Biochemist: The target is a (2Fe-2S) ferredoxin domain-containing protein from Acidobacteriota. The site is a stretch of strand surface bordered by loops and short helical segments.

The target sequence is MTRPEKLVAHILVCAHKTCLRQGARDVAKELKQCLRENDLKRRVMLTAVDCLDQCGDGPLAVVYPDGVWYGDLEVEDARRIVEEHIIEGRVVRNRVLCMMRKEDVE

The starting minibinder, 91 residues long, is MSFSDYSSKEGQVLLHLKIQFKSVAELFKEDNPEDSEEFKEMADLFSSGDPREAVKKVQEFLEKFQPPPDRYIELMLKEIRAIAKNYLENS

Backbone model:
């Protein structure tokens, strides 16, 4: 069984070759480690996807259900996404490419 | 249909729809593989062609779709339905 009980978020990380050359493997590895360290592996799904259509701004990640797209990520930003965004509900604003608008989802 | 940057609000909306369907497809992958494939097919509608027709098709799909009782999936589908409705009303 791969689906966490009481899922609260899904993080998709771009694994396209362009993003990998920009360091996405290390970012994804750190995301996974931070989720494990915070006991979140059963509550936060982490998926590597082949393309998020914006590879020029990578490494990329997107967090749902909030709809926050992050780019130009470094390894330390992975820790911030888990600790600040997922745990504390504060978006890591200096890495945001775009955010889903409330008026579009209401 | 080009989604090469985030400079267009319409482009951002369509990109969210595409990736939300990919996200939900991954949630279905292990326990609901036929549903997972259907959501992947919906996401693919945003790869080319007329975006308005793609949004109409996904709206029609979701009108008939009965999700399993899962709080996270229900939230994602609520967001998708709202985005599709607002797009069709404003485009």
């Amino acid at each position: 069984m791969t689906r966490p009980e009481k899922l609260v978020a899904h993080i998709l990380v771009c694994a396209h070759k362009t993003c990998l050359r920009q360091g996405a493997r290390d970012v994804a590895k750190e995301l996974k480690q931070c989720l494990r360290e915070n006991d979140l592996k059963r509550r936060v799904m982490l998926t590597a996807v082949d393309c998020l259509d914006q590879c020029g701004d990578g490494p990329l990640a997107v967090v749902y259900p909030d709809g926050v797209w992050y780019g130009d990520l470094e390894v330390e930003d992975a820790r911030r996404i888990v600790e600040e965004h997922i745990i504390e509900g504060r978006v890591v604003r200096n890495r945001v490419l775009c955010m889903m608008r409330k008026e579009d989802v209401e | 249909m080009s989604f090469s940057d985030y400079s267009s609000k319409e482009g951002q909306v369509l990109l969210h729809l595409k990736i939300q369907f990919k996200s939900v497809a991954e949630l279905f992958k292990e326990d609901n593989p036929e549903d997972s494939e259907e959501f992947k097919e919906m996401a693919d509608l945003f790869s080319s062609g007329d975006p308005r027709e793609a949004v109409k098709k996904v709206q029609e799909f979701l009108e008939k779709f009965q999700p399993p009782p899962d709080r996270y999936i229900e939230l994602m589908l609520k967001e998708i339905r709202a985005i599709a409705k607002n797009y069709l009303e404003n485009s």

Structural biologist: The binder mainly uses helices 1 and 4, covering the target's Tyr64, Pro65 and Trp69 and reaching toward both ends of its chain. All structures and outcomes here are model predictions, so experiments might show something different.

Biochemist: For the first step, what would you expect from M1G with E79K?

Structural biologist: Expect much weaker binding, with no reliable pose. The binder's Met1 has no lasting contact, whereas its Glu79 rests against target Pro65 and Val105. That makes the charge reversal the likelier cause, though it isn't tested alone.

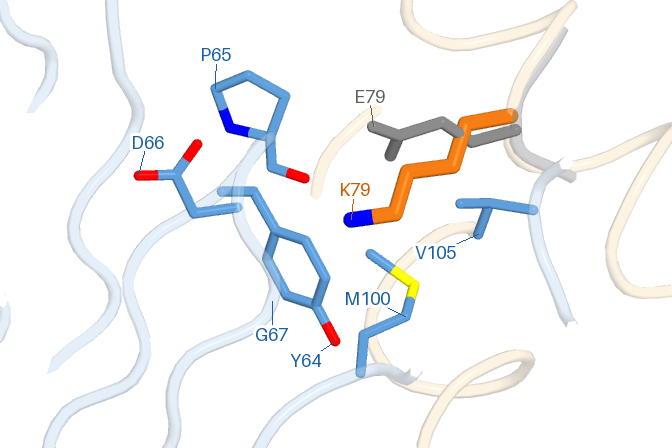
E79K, overlaid on the earlier pose near target Pro65 and Val105, with the old side chain gray, the new one orange and target residues blue. Each close-up shows one of several predicted models, with close polar atoms joined by dashes; only those that persist from model to model count as bonds in the text.

Biochemist: Suppose L15M and Y72M were present. Would it be a poorer binder?

Structural biologist: Yes, a poorer one in the model. Binder residue 15 loses target Asp53. Residue 72 gains target His10 but gives up Leu7, Val8 and a hydrogen bond to the Tyr64 backbone. A flexible methionine may cover this patch less well than a ring.

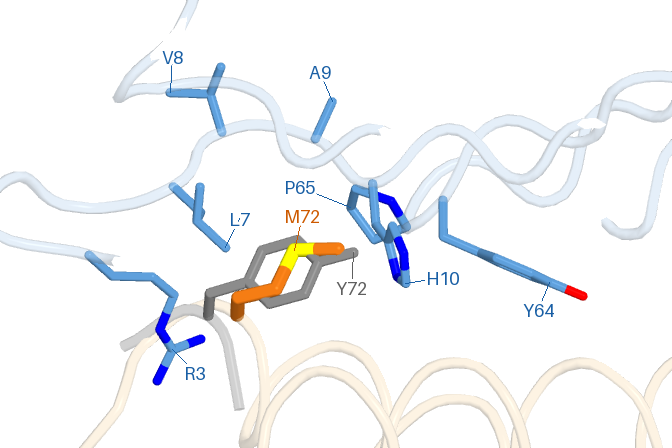
Y72M beside target Leu7, Val8, His10 and Tyr64.

Biochemist: Is the binder improved by D70S with E79N?

Structural biologist: It appears so; predicted binding strengthens. Binder residue 70 trades a salt bridge with target Arg3 for packing on Pro4 and a hydrogen bond to its backbone. Residue 79 keeps target Val105 but leaves Pro65. Neutral polar groups may be easier to bury here than carboxylates, though the credit can't be divided. This becomes the current lead.

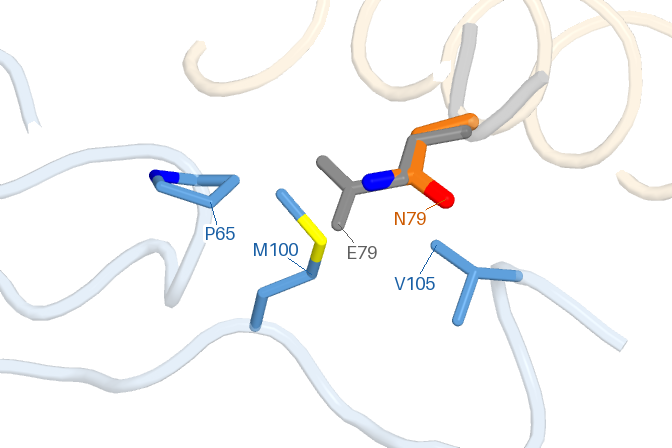
E79N near target Pro65, Met100 and Val105.

Biochemist: What would you expect from P69I and I83M on that lead?

Structural biologist: Weaker binding, likely. The binder's Pro69 only grazes target Glu5, and isoleucine makes no lasting contact. Residue 83 shifts its packing from target Asp104 and Val105 to Met100, with a backbone hydrogen bond to Asp104. Losing that packing, or the proline's rigidity, could be the cost.

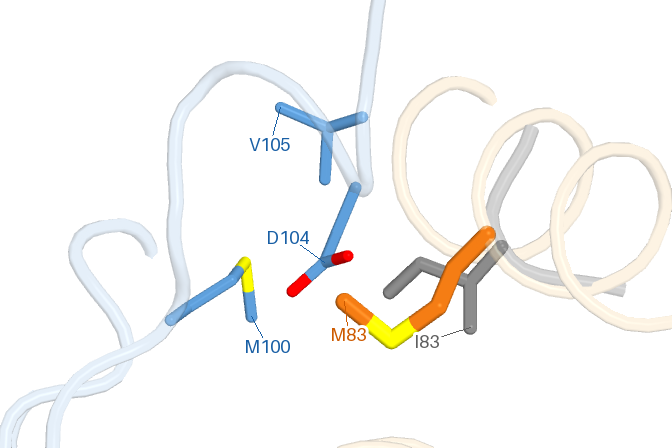
I83M among target Met100, Asp104 and Val105.

Biochemist: With L75Y and M76F, would binding be poorer?

Structural biologist: Yes, far poorer by prediction, and the pose becomes uncertain. Both original binder residues lie against target Pro65, and Met76 also meets Tyr64. Two rigid rings may simply crowd this spot.

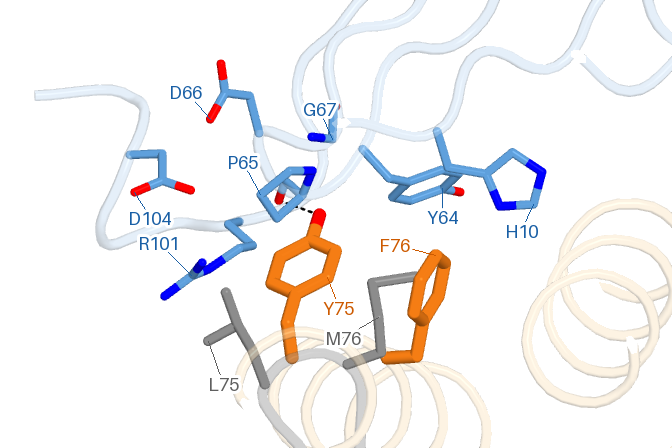
L75Y and M76F near target Tyr64 and Pro65.

Biochemist: Do S70M and Y72F improve it?

Structural biologist: Apparently not; modelled binding worsens. The binder's Met70 still touches target Pro4 but has no hydroxyl to bond with its backbone. Phe72 keeps the tyrosine's neighbours and adds target Val8. The lost hydrogen bond is a plausible cause, but either substitution could contribute.

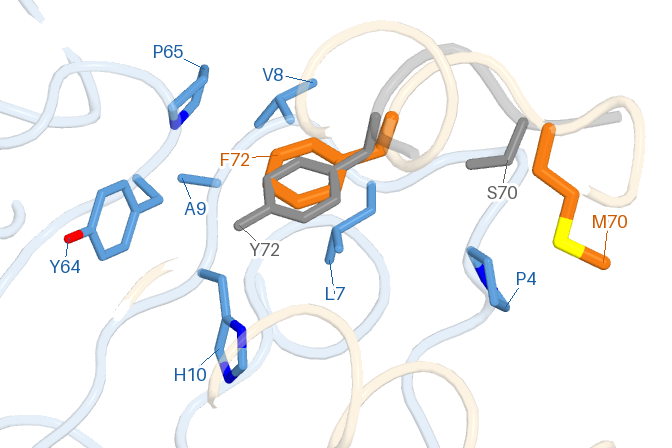
S70M and Y72F beside target Pro4, Leu7, Val8 and Tyr64.

Biochemist: What should E30N with N79Q do?

Structural biologist: Expect roughly unchanged binding. Binder residue 30 goes from no stable contact to brushing target Met1. The longer Gln79 keeps target Val105, reaches Met100 and hydrogen-bonds to the Pro65 backbone, while binder Ile83 loses Asp104. Either amide seems acceptable at 79, and the current lead stays.

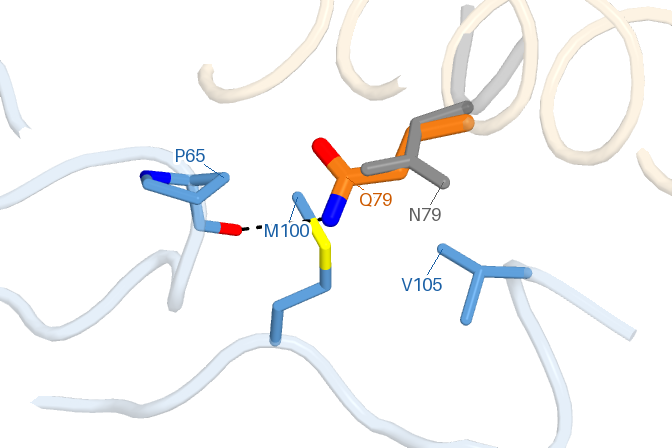
N79Q with target Pro65, Met100 and Val105.

Biochemist: Suppose the next step brings Q20F and N79E. Is it a poorer binder?

Structural biologist: Yes, a much poorer one in the prediction. The binder's Phe20 packs on target Tyr64 as glutamine did, but its His16 loses a hydrogen bond to that tyrosine. Restored Glu79 leaves target Val105 and only skims Arg101. The starting design holds its pose with Glu79, so I suspect the bulky ring contributes.

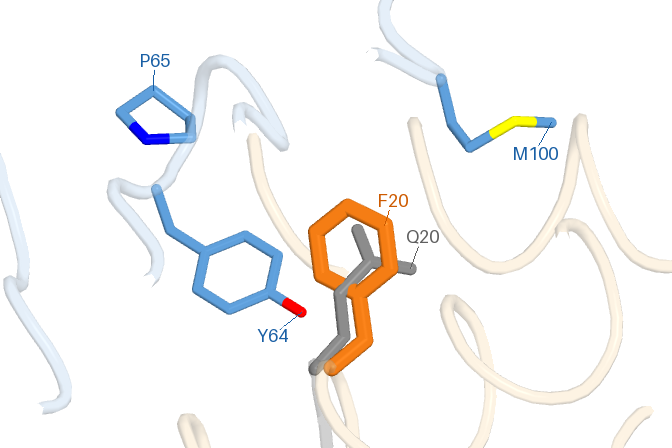
Q20F near target Tyr64, Pro65 and Met100.

Biochemist: Is it improved by Q20P with A82I?

Structural biologist: It appears not; computed binding weakens. The binder's Pro20 keeps target Tyr64 and adds Met100, while Ile82 meets Arg101 instead of Val105. Binder Asn79 gains hydrogen bonds, but His16 loses its bond to target Tyr64. Proline can strain a helix, and isoleucine may be too large at 82; this pair can't distinguish the two.

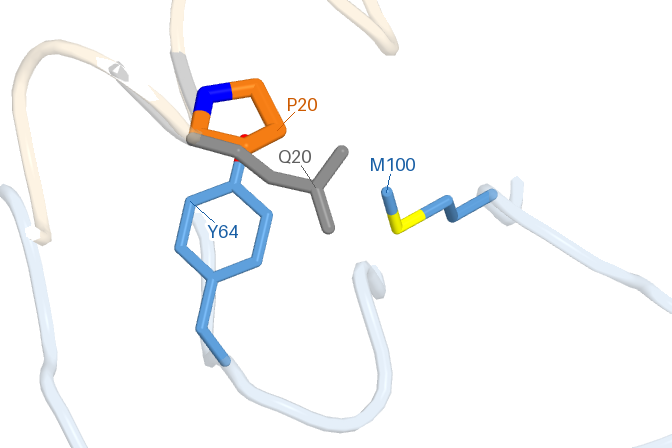
Q20P beside target Tyr64 and Met100.

Biochemist: What would you expect of Q12N and L27H?

Structural biologist: Much weaker binding, probably, as no dependable pose emerges. The binder's Gln12 lies on target Cys98, and its Leu27 on Pro4, Leu7 and Met45. Asparagine may fall short, and polar histidine may suit that oily patch badly.

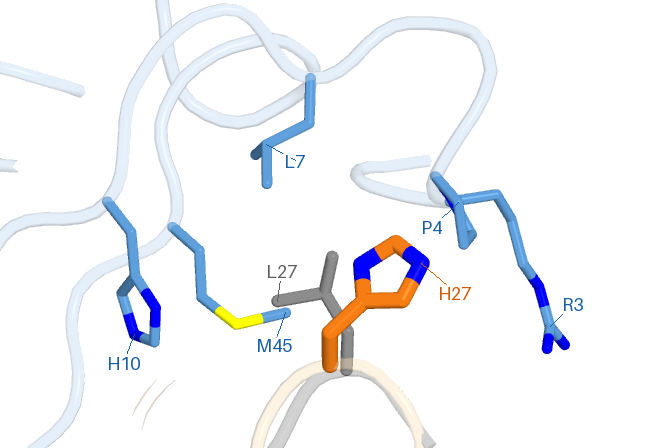
L27H, overlaid on the earlier pose near target Pro4, Leu7 and Met45.

Biochemist: Would D5H with E26L make it a poorer binder?

Structural biologist: Yes, far poorer in the model, again without a settled pose. The binder's Asp5 hardly reaches target Asp53 and Gln54, but its Glu26 sits against His10 and Thr47. Leucine may be a poor match for those polar neighbours.

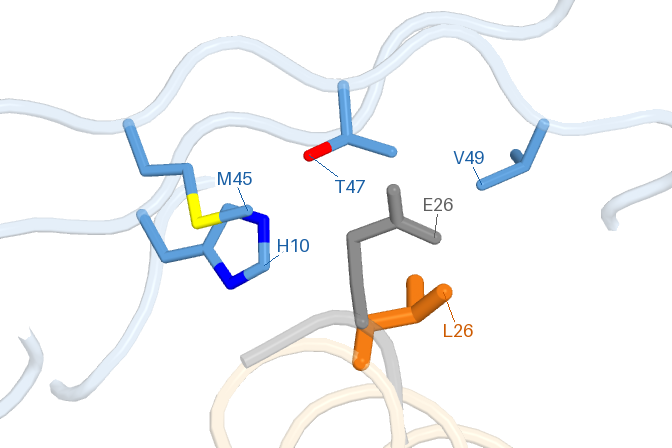
E26L near target His10, Met45 and Thr47.

Biochemist: Does Q20P with Y72H improve the binder?

Structural biologist: Seemingly not; predicted binding barely changes, so the lead stays. The binder's Pro20 keeps target Tyr64, and His72 retains the tyrosine's partners except His10. Binder His16 again loses its bond to target Tyr64, so that loss can be tolerated. This also points toward A82I as the trouble in the earlier proline pair.

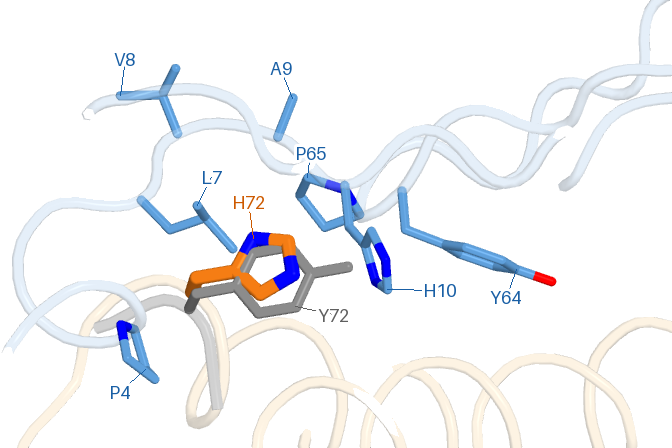
Y72H among target Leu7, Ala9, His10, Tyr64 and Pro65.

Biochemist: What would Y6V and A82M do?

Structural biologist: Expect weaker binding. The binder's Tyr6 hydrogen-bonds to target Asp57 and packs on Leu97; valine gives up both and touches Gln54 and Cys98. Met82 keeps target Val105 and adds Glu106. The missing hydroxyl may matter, as may extra bulk at 82.

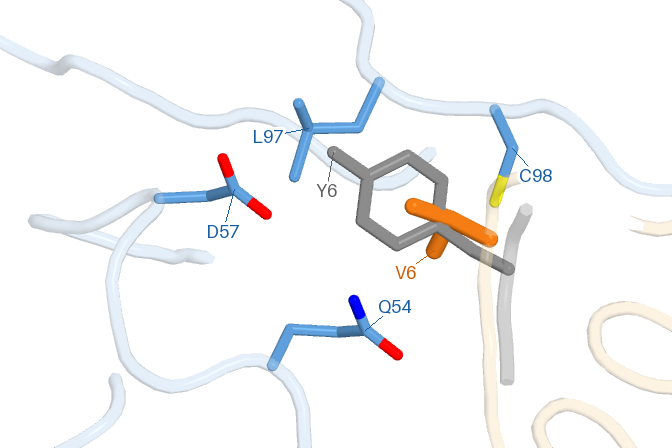
Y6V near target Gln54, Asp57, Leu97 and Cys98.

Biochemist: Suppose Y6N and E26T were present. Would binding be poorer?

Structural biologist: Yes, predicted binding falls sharply and no clear pose remains. Asparagine probably can't span target Asp57 and Leu97 as the binder's Tyr6 does. Threonine is polar, but lacks the reach and charge that binder Glu26 brings to target His10 and Thr47. Either loss could be responsible.

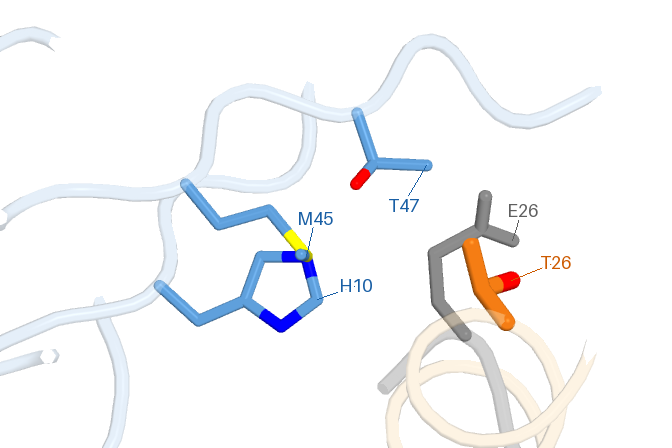
E26T beside target His10, Met45 and Thr47.

Biochemist: Is the binder improved by K9R with Q20M?

Structural biologist: It appears so; modelled binding is stronger. Like the lysine, binder Arg9 packs on target Arg101. Despite that nearby positive charge, it adds salt bridges to Glu103 and Asp104. Binder Met20 keeps target Tyr64 and adds Met100, plausibly a good fit for a flexible nonpolar chain. Both may help, and this is now the current lead.

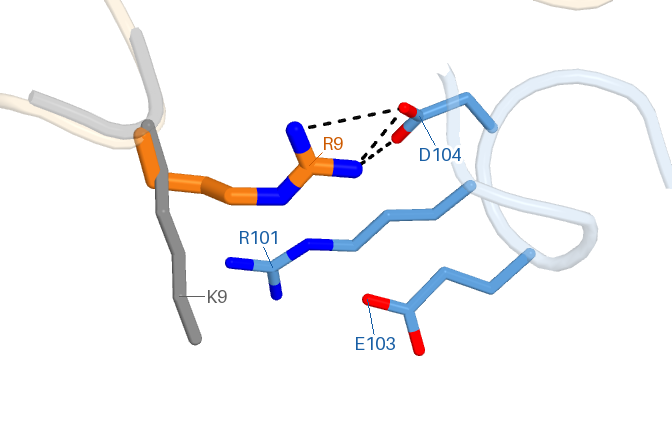
K9R with target Arg101, Glu103 and Asp104.

Biochemist: What would you expect from P69D and Y72F on this lead?

Structural biologist: Weaker binding, likely. Binder residue 69 still only grazes target Glu5, and Phe72 keeps the same partners as tyrosine, so local contacts don't explain it. Farther away, binder His16 loses target Gly67 and its bond to Tyr64. A looser binder loop is one possibility.

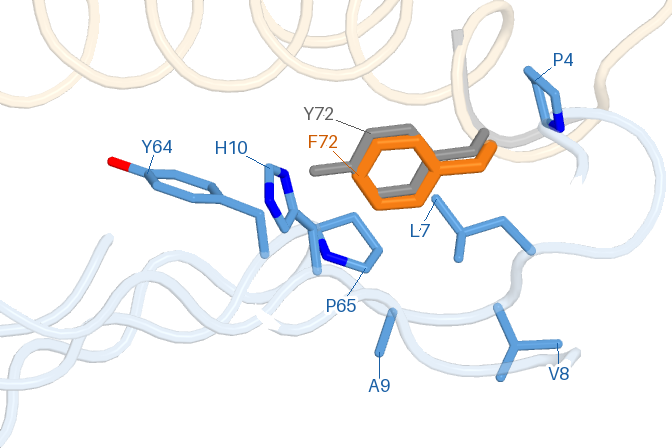
Y72F among target Leu7, Ala9, His10, Tyr64 and Pro65.

Biochemist: With R71W and I83L, would it be a poorer binder?

Structural biologist: No, it is predicted to be about as good. The binder's Trp71 reaches target Val8 and Pro65, where arginine has no lasting contact. Leu83 keeps target Asp104 and Val105 but loses Met100, and binder Asn86 loses hydrogen bonds to the Glu103 and Glu106 backbone. Gains and losses may cancel, and the lead stays.

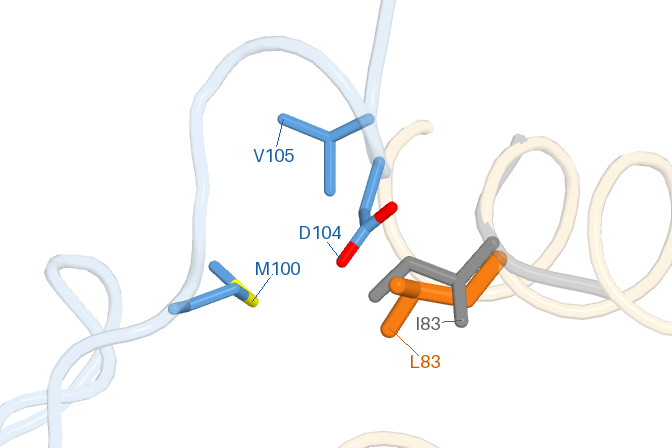
I83L near target Met100, Asp104 and Val105.

Biochemist: Do L27F and Y72F improve it?

Structural biologist: Apparently not; computed binding stays about level. The binder's Phe27 keeps target Leu7 and Met45, exchanging His10 for Pro4. Phe72 loses only target Tyr64. Phenylalanine therefore seems tolerable at 72, which shifts suspicion to its earlier partners, S70M and P69D.

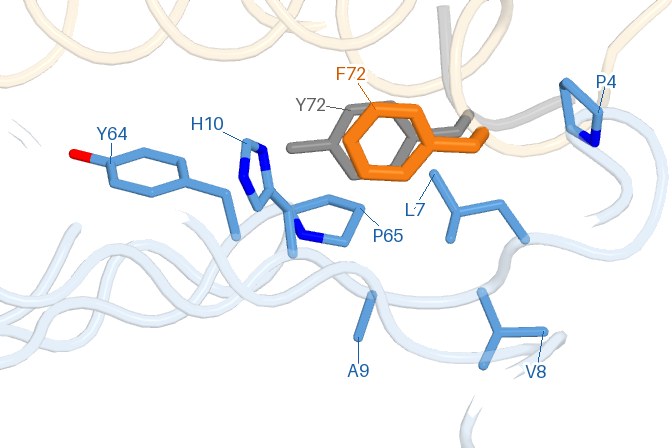
Y72F beside target Leu7, Ala9, His10, Tyr64 and Pro65.

Biochemist: Which design comes out best overall?

Structural biologist: The one carrying D70S, E79N, K9R and Q20M. It has a confidently modelled interface and is predicted to bind better than the start.

Its sequence is MSFSDYSSREGQVLLHLKIMFKSVAELFKEDNPEDSEEFKEMADLFSSGDPREAVKKVQEFLEKFQPPPSRYIELMLKNIRAIAKNYLENS

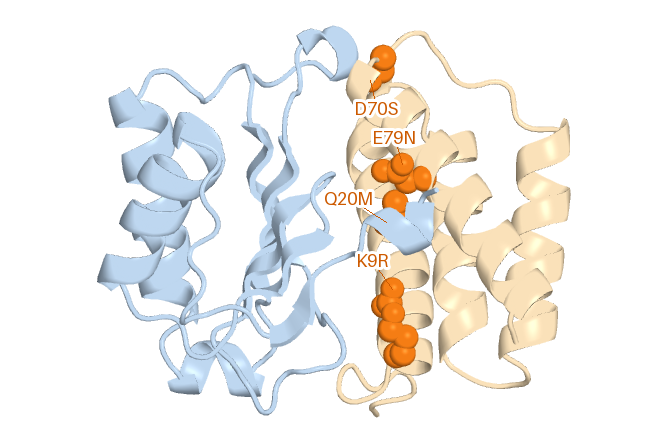
The final complex, with the target pale blue, the binder pale orange and side chains that differ from the start as orange spheres.

Biochemist: So what does this target want from a binder?

Structural biologist: The predictions favor a largely nonpolar centre, with binder Leu15, Ile19, Met20, Leu75 and Met76 over the target's Trp69, Tyr64, Pro65 and Met100. They favor a ring at binder position 72, leucine or phenylalanine at 27 against target Leu7 and Met45, and isoleucine or leucine at 83 against Val105.

Around that centre, they favor binder Arg9 beside target Glu103 and Asp104, Tyr6 reaching Asp57, Glu26 against His10 and Thr47, Ser70 at the Pro4 backbone, and a neutral amide at 79.

They argue against these changes in the binder: replacing Tyr6, Glu26 or Pro69, enlarging Ala82, and introducing a charge at 79, histidine at 27, phenylalanine at 20 or paired rings at 75 and 76. Every substitution comes with a partner, so each of these preferences remains an inference.